Student: Which surface does this nanobody cover on its target, the MEMO1 family protein tag-253 from Rhabditida, identified by orthology to a C. elegans protein?

Target: SSSRQTNYGKIFAKYVADPRNLFVISSDFCHWGKRFHFTPYEHNTGIPIHEQIAALDKQGMEAISCLEPGAFNEYLKKTQNTICGRNPISVMLQAAEHFRQMNNHSAELRFLRYSQSNQCRSLSDSSVSYAAGALFINPRH

Starting nanobody: QVQLQESGGGLVQPGGSLRLSCAASGTISSLDFAGWYRQAPGKERELVASILLEDTINYAESVEGRFTISRDNVKNTLYLQMNSLKPEDTAMYYCRDIVSKSWGQGTQVTVSS

In silico complex, binder last:
């Protein structure tokens, strides 16, 4: 909706005014459901499926935010999360590591928005998760 | 390790207000993915409100328009402002980092005339 787009614009505007270099990053995260052949879920916990999906994706965001390409690869091996943007994210992580080593720059990645196409509550539901973030690259002084 | 402490519950008349607080301690640095849950006598725990990252907020239909979730990242504290309270809001209220699998002791909210 337009009000959602306006709120999204307000969030990113405060980061665009930052004198650091800024790169906007977005990706699909978990594709959950029988149609995607991916339905991990802990029974009898009192925790809704959609929250378990969000927890899985948060762990992925943490692995990406540490800016170590190996950490994200290990996360993917352990969880087999169905992140559609895994290859572009891995390339971005390799590039960020390369720039830090060669150009004496610091880098910080911050996820700013996460949403799900719907809230899964049973094994018959499906959803796609989405996340957006910002990568800040600054020259070291 | 993460420790969460709920507070702010109490006895209140219908139509009244309470503000619940959840203080995070230990090694946790933020409550980026967090929420409030409640369990009324004889019922299962249910999500009341969640706040995910900067601006994604969800509310249960039964509380929308009356409750407001917010987060203070400097104080590492999650809040639930509860207005226009009804007897059916009576429950034990819990806060939770969404990655955690454990529950604290909670804070009791009782709405009774």
């Amino acid at each position: 909706s337009s009000s959602r787009q306006t709120n999204y614009g307000k969030i990113f505007a405060k980061y665009v005014a930052d004198p650091r270099n800024l790169f906007v990053i977005s990706s699909d995260f978990c594709h959950w459901g029988k149609r995607f052949h991916f339905t991990p879920y802990e029974h009898n916990t009192g925790i809704p499926i959609h929250e378990q999906i969000a927890a899985l994706d948060k762990q992925g965001m943490e692995a990406i935010s540490c800016l170590e390409p190996g950490a994200f690869n290990e996360y993917l091996k352990k969880t087999q999360n169905t992140i559609c943007g895994r290859n572009p994210i891995s390339v971005m992580l390799q590039a960020a590591e390369h720039f830090r080593q060669m150009n004496n720059h610091s880098a910080e990645l911050r996820f700013l928005r996460y949403s799900q196409s719907n809230q899964c509550r049973s094994l018959s539901d499906s959803s796609v998760s989405y996340a957006a973030g910002a990568l800040f690259i600054n020259p070291r002084h | 390790q993460v420790q969460l402490q709920e507070s702010g519950g109490g006895l209140v008349q219908p139509g009244g207000s309470l503000r619940l607080s959840c203080a995070a301690s230990g090694t946790i640095s933020s409550l980026d993915f967090a929420g409030w849950y409640r369990q009324a006598p004889g019922k299962e725990r249910e999500l009341v409100a969640s706040i995910l990252l900067e601006d994604t907020i969800n509310y249960a239909e039964s509380v929308e328009g009356r409750f407001t979730i917010s987060r203070d990242n400097v104080k590492n504290t999650l809040y639930l402002q509860m207005n226009s309270l009804k007897p059916e809001d009576t429950a034990m209220y819990y806060c939770r980092d969404i990655v955690s699998k454990s529950w604290g002791q909670g804070t009791q909210v009782t709405v009774s005339s």

Tutor: It covers a helical face, including E51, A54, K58 and M61, and the strand from F111 to Y114. Every structure and binding outcome here is a computed prediction, with no assay behind it. Numbering is sequential along each chain, not by an antibody scheme, and edits always belong to the binder.

Student: What does L52->S do in CDR2?

Tutor: Predicted affinity is about unchanged, so the start remains the working design. Leucine rests against target Y114. In a different pose, the smaller serine meets target I47 and hydrogen-bonds to E51, apparently an even trade.

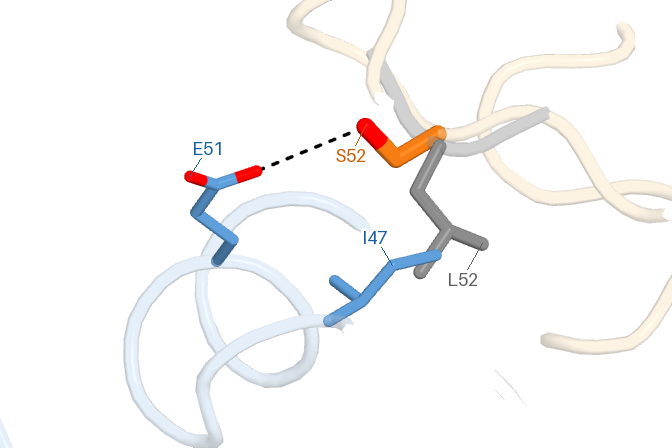
L52->S near target I47 and E51, with the old binder overlaid on the new pose, the old side chain gray, the new orange and target residues blue. Here and below, any dashes link polar atoms that lie close in one sampled model; the text goes by what most predictions agree on, which may be fewer bonds.

Student: And D55->N, in the same loop?

Tutor: It is predicted to strengthen binding and joins the working design. Aspartate only grazes target R113, while asparagine lies against it and hydrogen-bonds to the Y114 backbone. A neutral amide can donate as well as accept hydrogen bonds, which may suit an exposed strand.

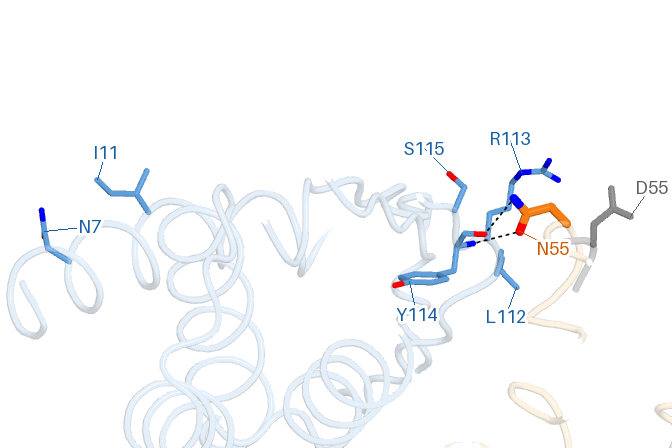
D55->N beside target L112, R113 and Y114.

Student: What about F33->Q in CDR1 with R96->Y + D97->A in CDR3?

Tutor: Predicted affinity falls sharply, and no reliable pose emerges. F33 had covered target K58, M61 and Y114, D97 had paired with K58, and R96 had brushed I47. Losing the ring or the salt bridge could be responsible.

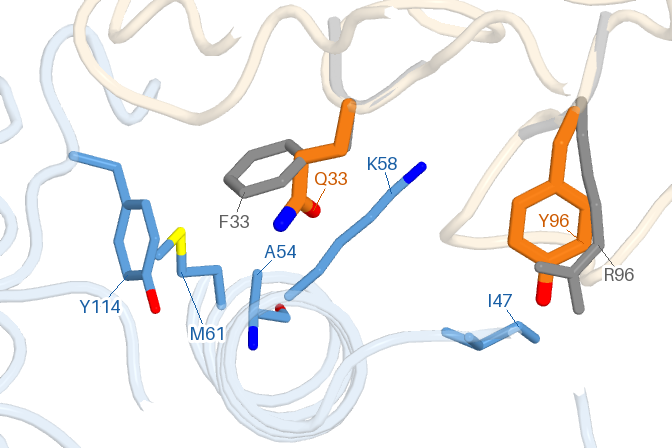
F33->Q + R96->Y overlaid on the earlier pose, near target I47, K58, M61 and Y114.

Student: How does F33->L + K101->R fare?

Tutor: It underperforms badly in silico, with its placement uncertain. K101 in CDR3 hardly reaches target E42, and arginine keeps its charge. I suspect leucine cannot replace the broad ring at 33, though neither edit is isolated.

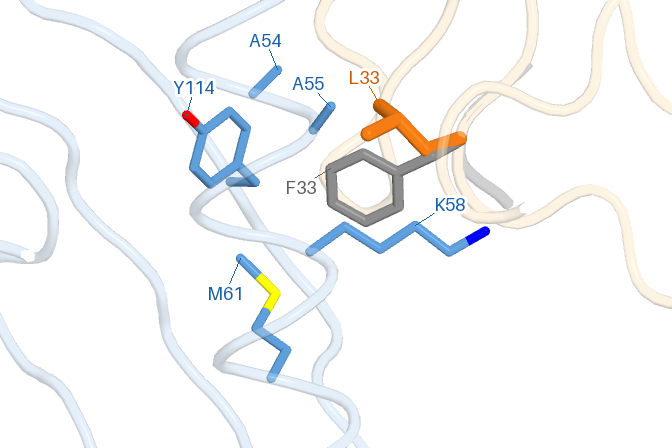
F33->L overlaid on the earlier pose, near target K58, M61 and Y114.

Student: What happens with L53->D + N55->M in CDR2?

Tutor: The pair is predicted to destabilize the complex severely, leaving no trustworthy pose. L53 lies along target F111 to Y114, where a charge would probably be costly to bury. Methionine also lacks the hydrogen-bonding amide of N55.

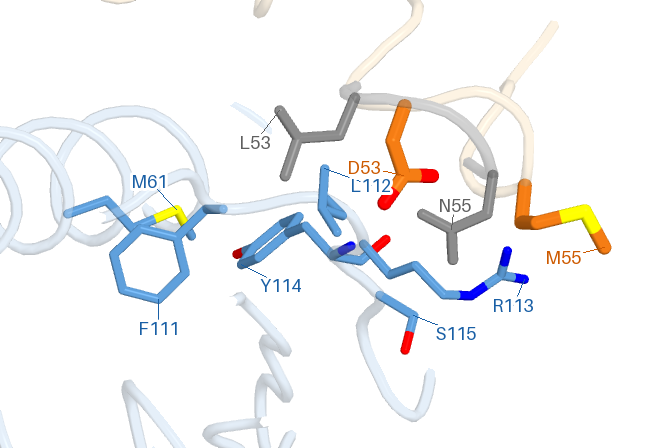
L53->D + N55->M overlaid on the earlier pose, along target F111 to Y114.

Student: And L52->H + T56->A + V99->A, across CDR2 and CDR3?

Tutor: This variant outperforms in silico and becomes the working design. Histidine keeps leucine's contact with target Y114 and adds a hydrogen bond to E51. A56 gives up threonine's bond to the Y114 backbone, and A99 loses valine's packing on target A55 and K58.

Binder D32 replaces D97 as the partner of K58. Elsewhere, F33 gains target A54 and Y37 gains I47, while I98 leaves E51 and A54. Histidine is a plausible contributor, but the edits share the credit.

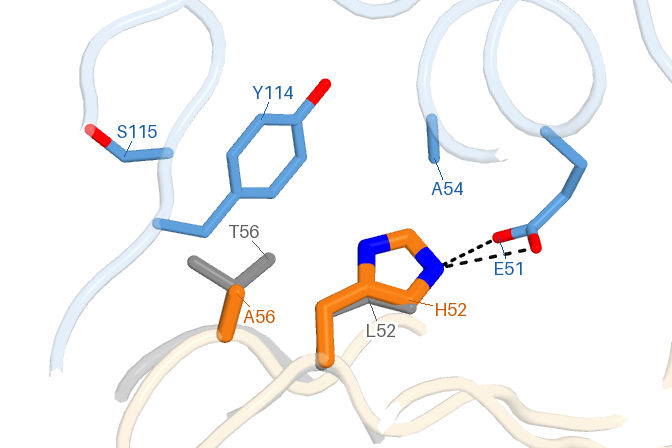
L52->H + T56->A near target E51, A54 and Y114.

Student: What comes of S30->G + H52->F?

Tutor: It is expected to reduce affinity greatly. Position 30 in CDR1 has no lasting target contact either way. Phenylalanine sits against target E51, A54 and Y114 but cannot hydrogen-bond to the carboxylate, a likely cost.

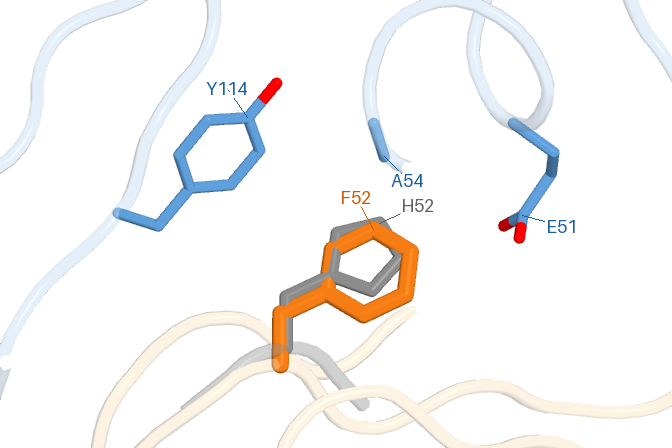
H52->F beside target E51, A54 and Y114.

Student: Suppose two starting residues return, with H52->L + N55->D?

Tutor: Predicted affinity drops steeply. Leucine retains target Y114 but loses the E51 bond, and aspartate swaps the Y114 backbone bond for a salt bridge with R113. Binder K101 also pairs with target E42, and A99 meets K58. The new charge pairs seem not to repay the lost hydrogen bonds.

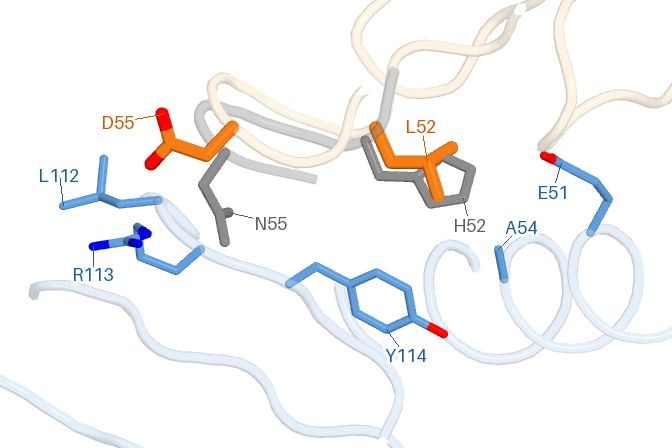
H52->L + N55->D near target E51, R113 and Y114.

Student: What about S50->R + L53->Y + N58->D, all in CDR2?

Tutor: Together they are predicted to weaken binding greatly, and the pose is unresolved. Binder S50 had hydrogen-bonded to target E51, binder N58 to target Q119, and L53 had lined the strand. Arginine or tyrosine may crowd the interface.

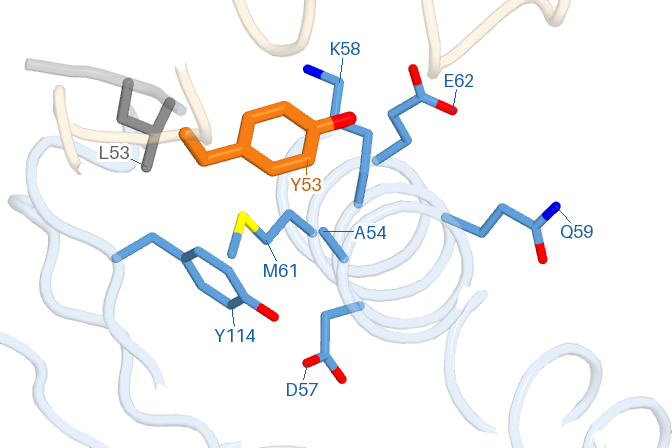
L53->Y overlaid on the earlier pose, near target K58, M61 and Y114.

Student: And F33->L + S50->K + H52->R?

Tutor: This variant strongly underperforms in silico. The binder shifts, with L33 leaving the patch around target M61 and Y114 for I47, Q52 and A55. K50 trades target E51 for I47 and the T45 backbone. R52 forms a salt bridge with E51 but loses Y114, so matching that charge appears insufficient.

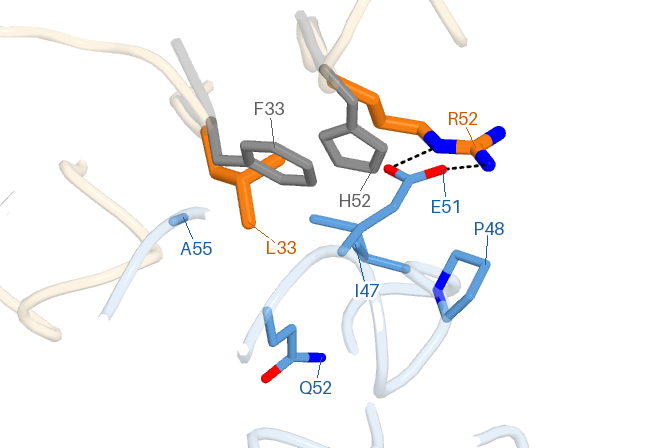
F33->L + H52->R near target I47, E51 and A55, with the old binder overlaid on the new pose.

Student: How does D32->N + S50->V + N55->Y do?

Tutor: A large loss of affinity is predicted, with no dependable pose. Each edit removes a group used for polar pairing: the CDR1 charge facing target K58, the hydroxyl facing E51 and the amide at the Y114 backbone. Any of them could matter.

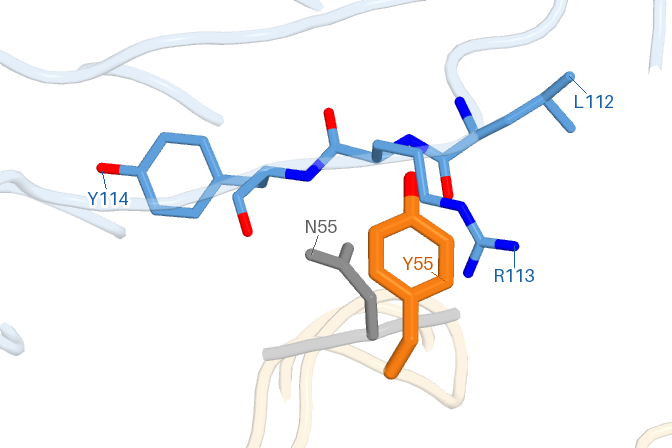
N55->Y overlaid on the earlier pose, by target L112, R113 and Y114.

Student: What of N55->D + I98->F + A99->V?

Tutor: It is predicted to destabilize the complex heavily, and its docking is uncertain. The amide at 55 goes again, while CDR3 gains bulk where I98 meets target A55 and A99 skims K58 and E62. The helix may leave little room for a ring.

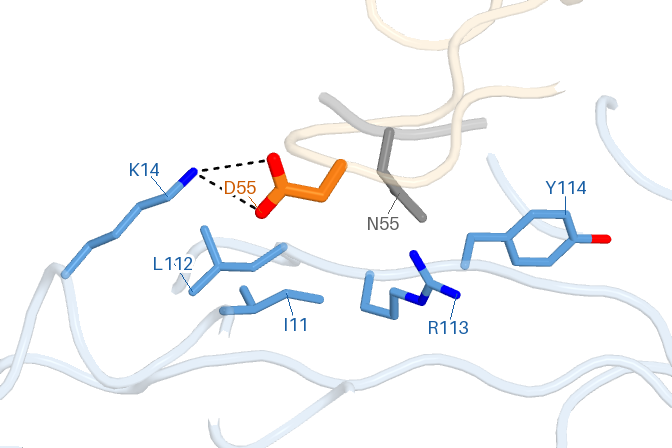
N55->D near target L112, R113 and Y114.

Student: What does H52->F do alone?

Tutor: Predicted affinity plunges, without a credible pose, so this edit needs no help from S30->G to do harm. A ring against target Y114 seems insufficient without a polar group for E51.

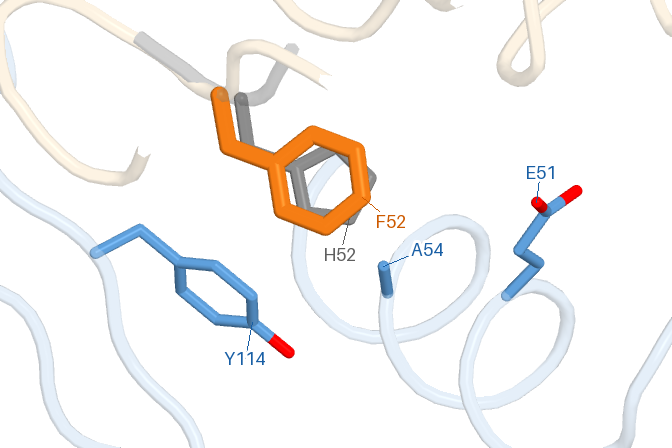
H52->F with target E51, A54 and Y114.

Student: And D32->Y + S50->K?

Tutor: The pair is expected to reduce affinity markedly, and no convincing pose appears. Tyrosine cannot keep the salt bridge to target K58. Lysine could complement E51 in principle, but may be too long for serine's place.

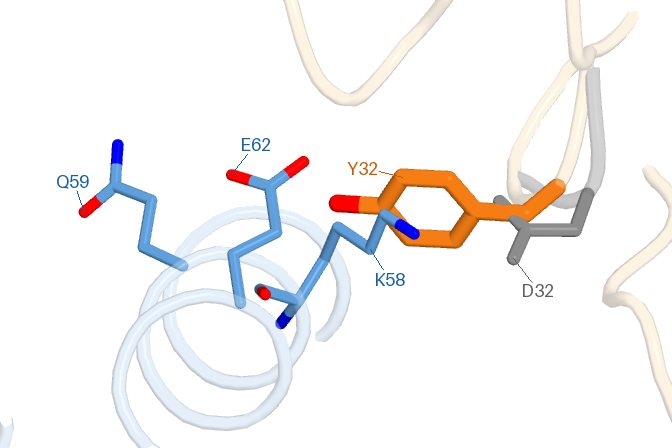
D32->Y overlaid on the earlier pose, near target K58, Q59 and E62.

Student: What about S50->A + H52->F + N58->D?

Tutor: It underperforms by a wide margin in silico, with no settled pose. Positions 50 and 52 can no longer hydrogen-bond to target E51, and the partner of Q119 becomes charged. Since H52->F is harmful alone, this says little about the other edits.

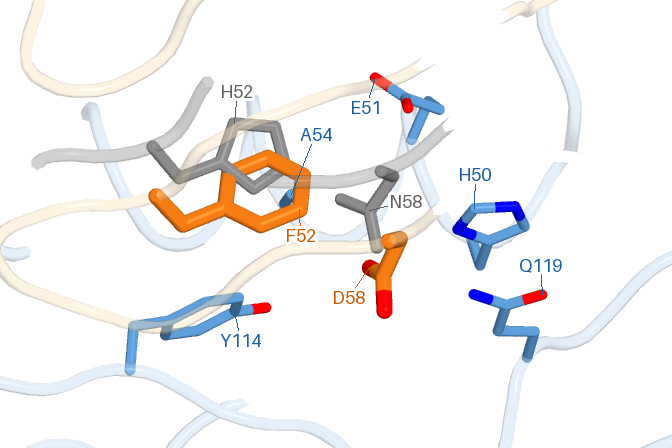
H52->F + N58->D near target E51, Y114 and Q119.

Student: How about F33->M + A99->F?

Tutor: Binding is predicted to weaken substantially, and the placement is unreliable. Flexible methionine replaces the flat ring over target A54, K58, M61 and Y114, while a large ring replaces alanine beside K58 and E62. Either might spoil the fit.

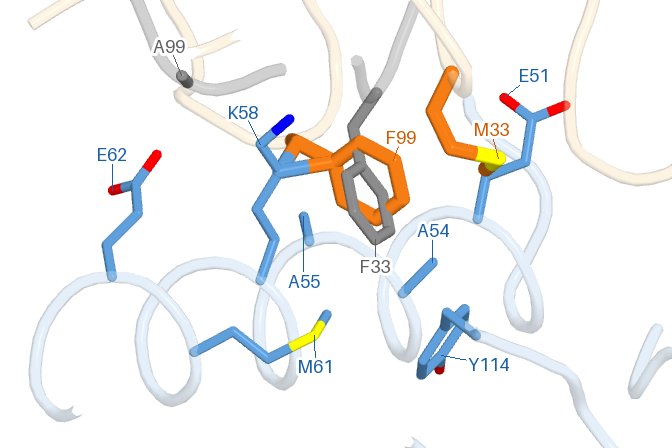
F33->M + A99->F near target K58, M61, E62 and Y114.

Student: And L53->F + I98->V?

Tutor: Predicted affinity rises, and both edits enter the working design. Phenylalanine keeps leucine's contacts with target F111 to Y114 and also reaches M61, while the smaller valine still meets A55. Wider hydrophobic coverage is a reasonable explanation, though neither edit appears alone.

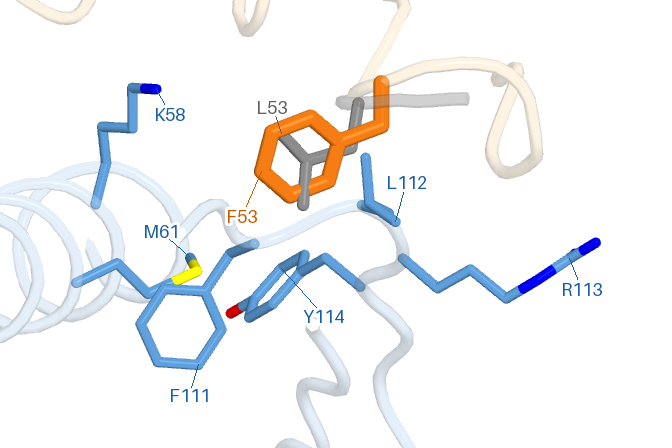
L53->F beside target M61 and F111 to Y114.

Student: What follows from S50->G + F53->I + K101->S?

Tutor: It is expected to reduce affinity drastically, with no secure pose. Glycine removes the hydroxyl bonded to target E51, and isoleucine may not span M61 and the strand. K101 only brushes target Q59, making it a less likely cause.

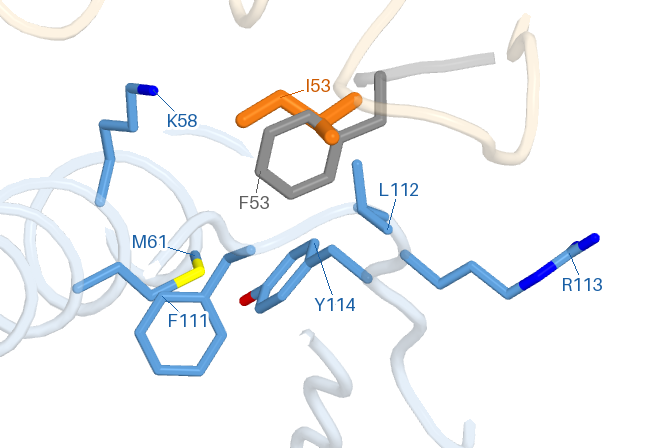
F53->I overlaid on the earlier pose, near target M61 and F111 to Y114.

Student: Which design comes out best overall?

Tutor: The one carrying L52->H + L53->F + D55->N + T56->A + I98->V + V99->A. It far outperforms the start in silico, and its modelled interface is confident.

Final nanobody: QVQLQESGGGLVQPGGSLRLSCAASGTISSLDFAGWYRQAPGKERELVASIHFENAINYAESVEGRFTISRDNVKNTLYLQMNSLKPEDTAMYYCRDVASKSWGQGTQVTVSS

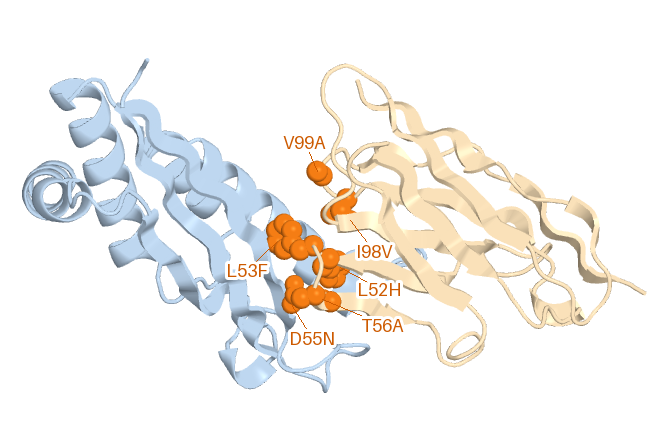
The whole final complex, with the target pale blue, the binder pale orange and side chains that differ from the start as orange spheres.

Student: So what does this target want from a binder?

Tutor: The predictions favor phenylalanines at binder 33 and 53, covering target M61, Y114 and their neighbors. Around them, they favor compact polar groups: S50 and H52 for target E51, with H52 also against Y114, N55 for the strand backbone, N58 for Q119 and D32 for K58. Modest side chains at 98 and 99 suit the helix, while binder Y37, R96 and W103 cover target I47.

They disfavor phenylalanine at 52 and aspartate at 55 most clearly. Replacing F33 or S50, or putting rings at 98 or 99, also looks risky, although that evidence comes only from combined edits.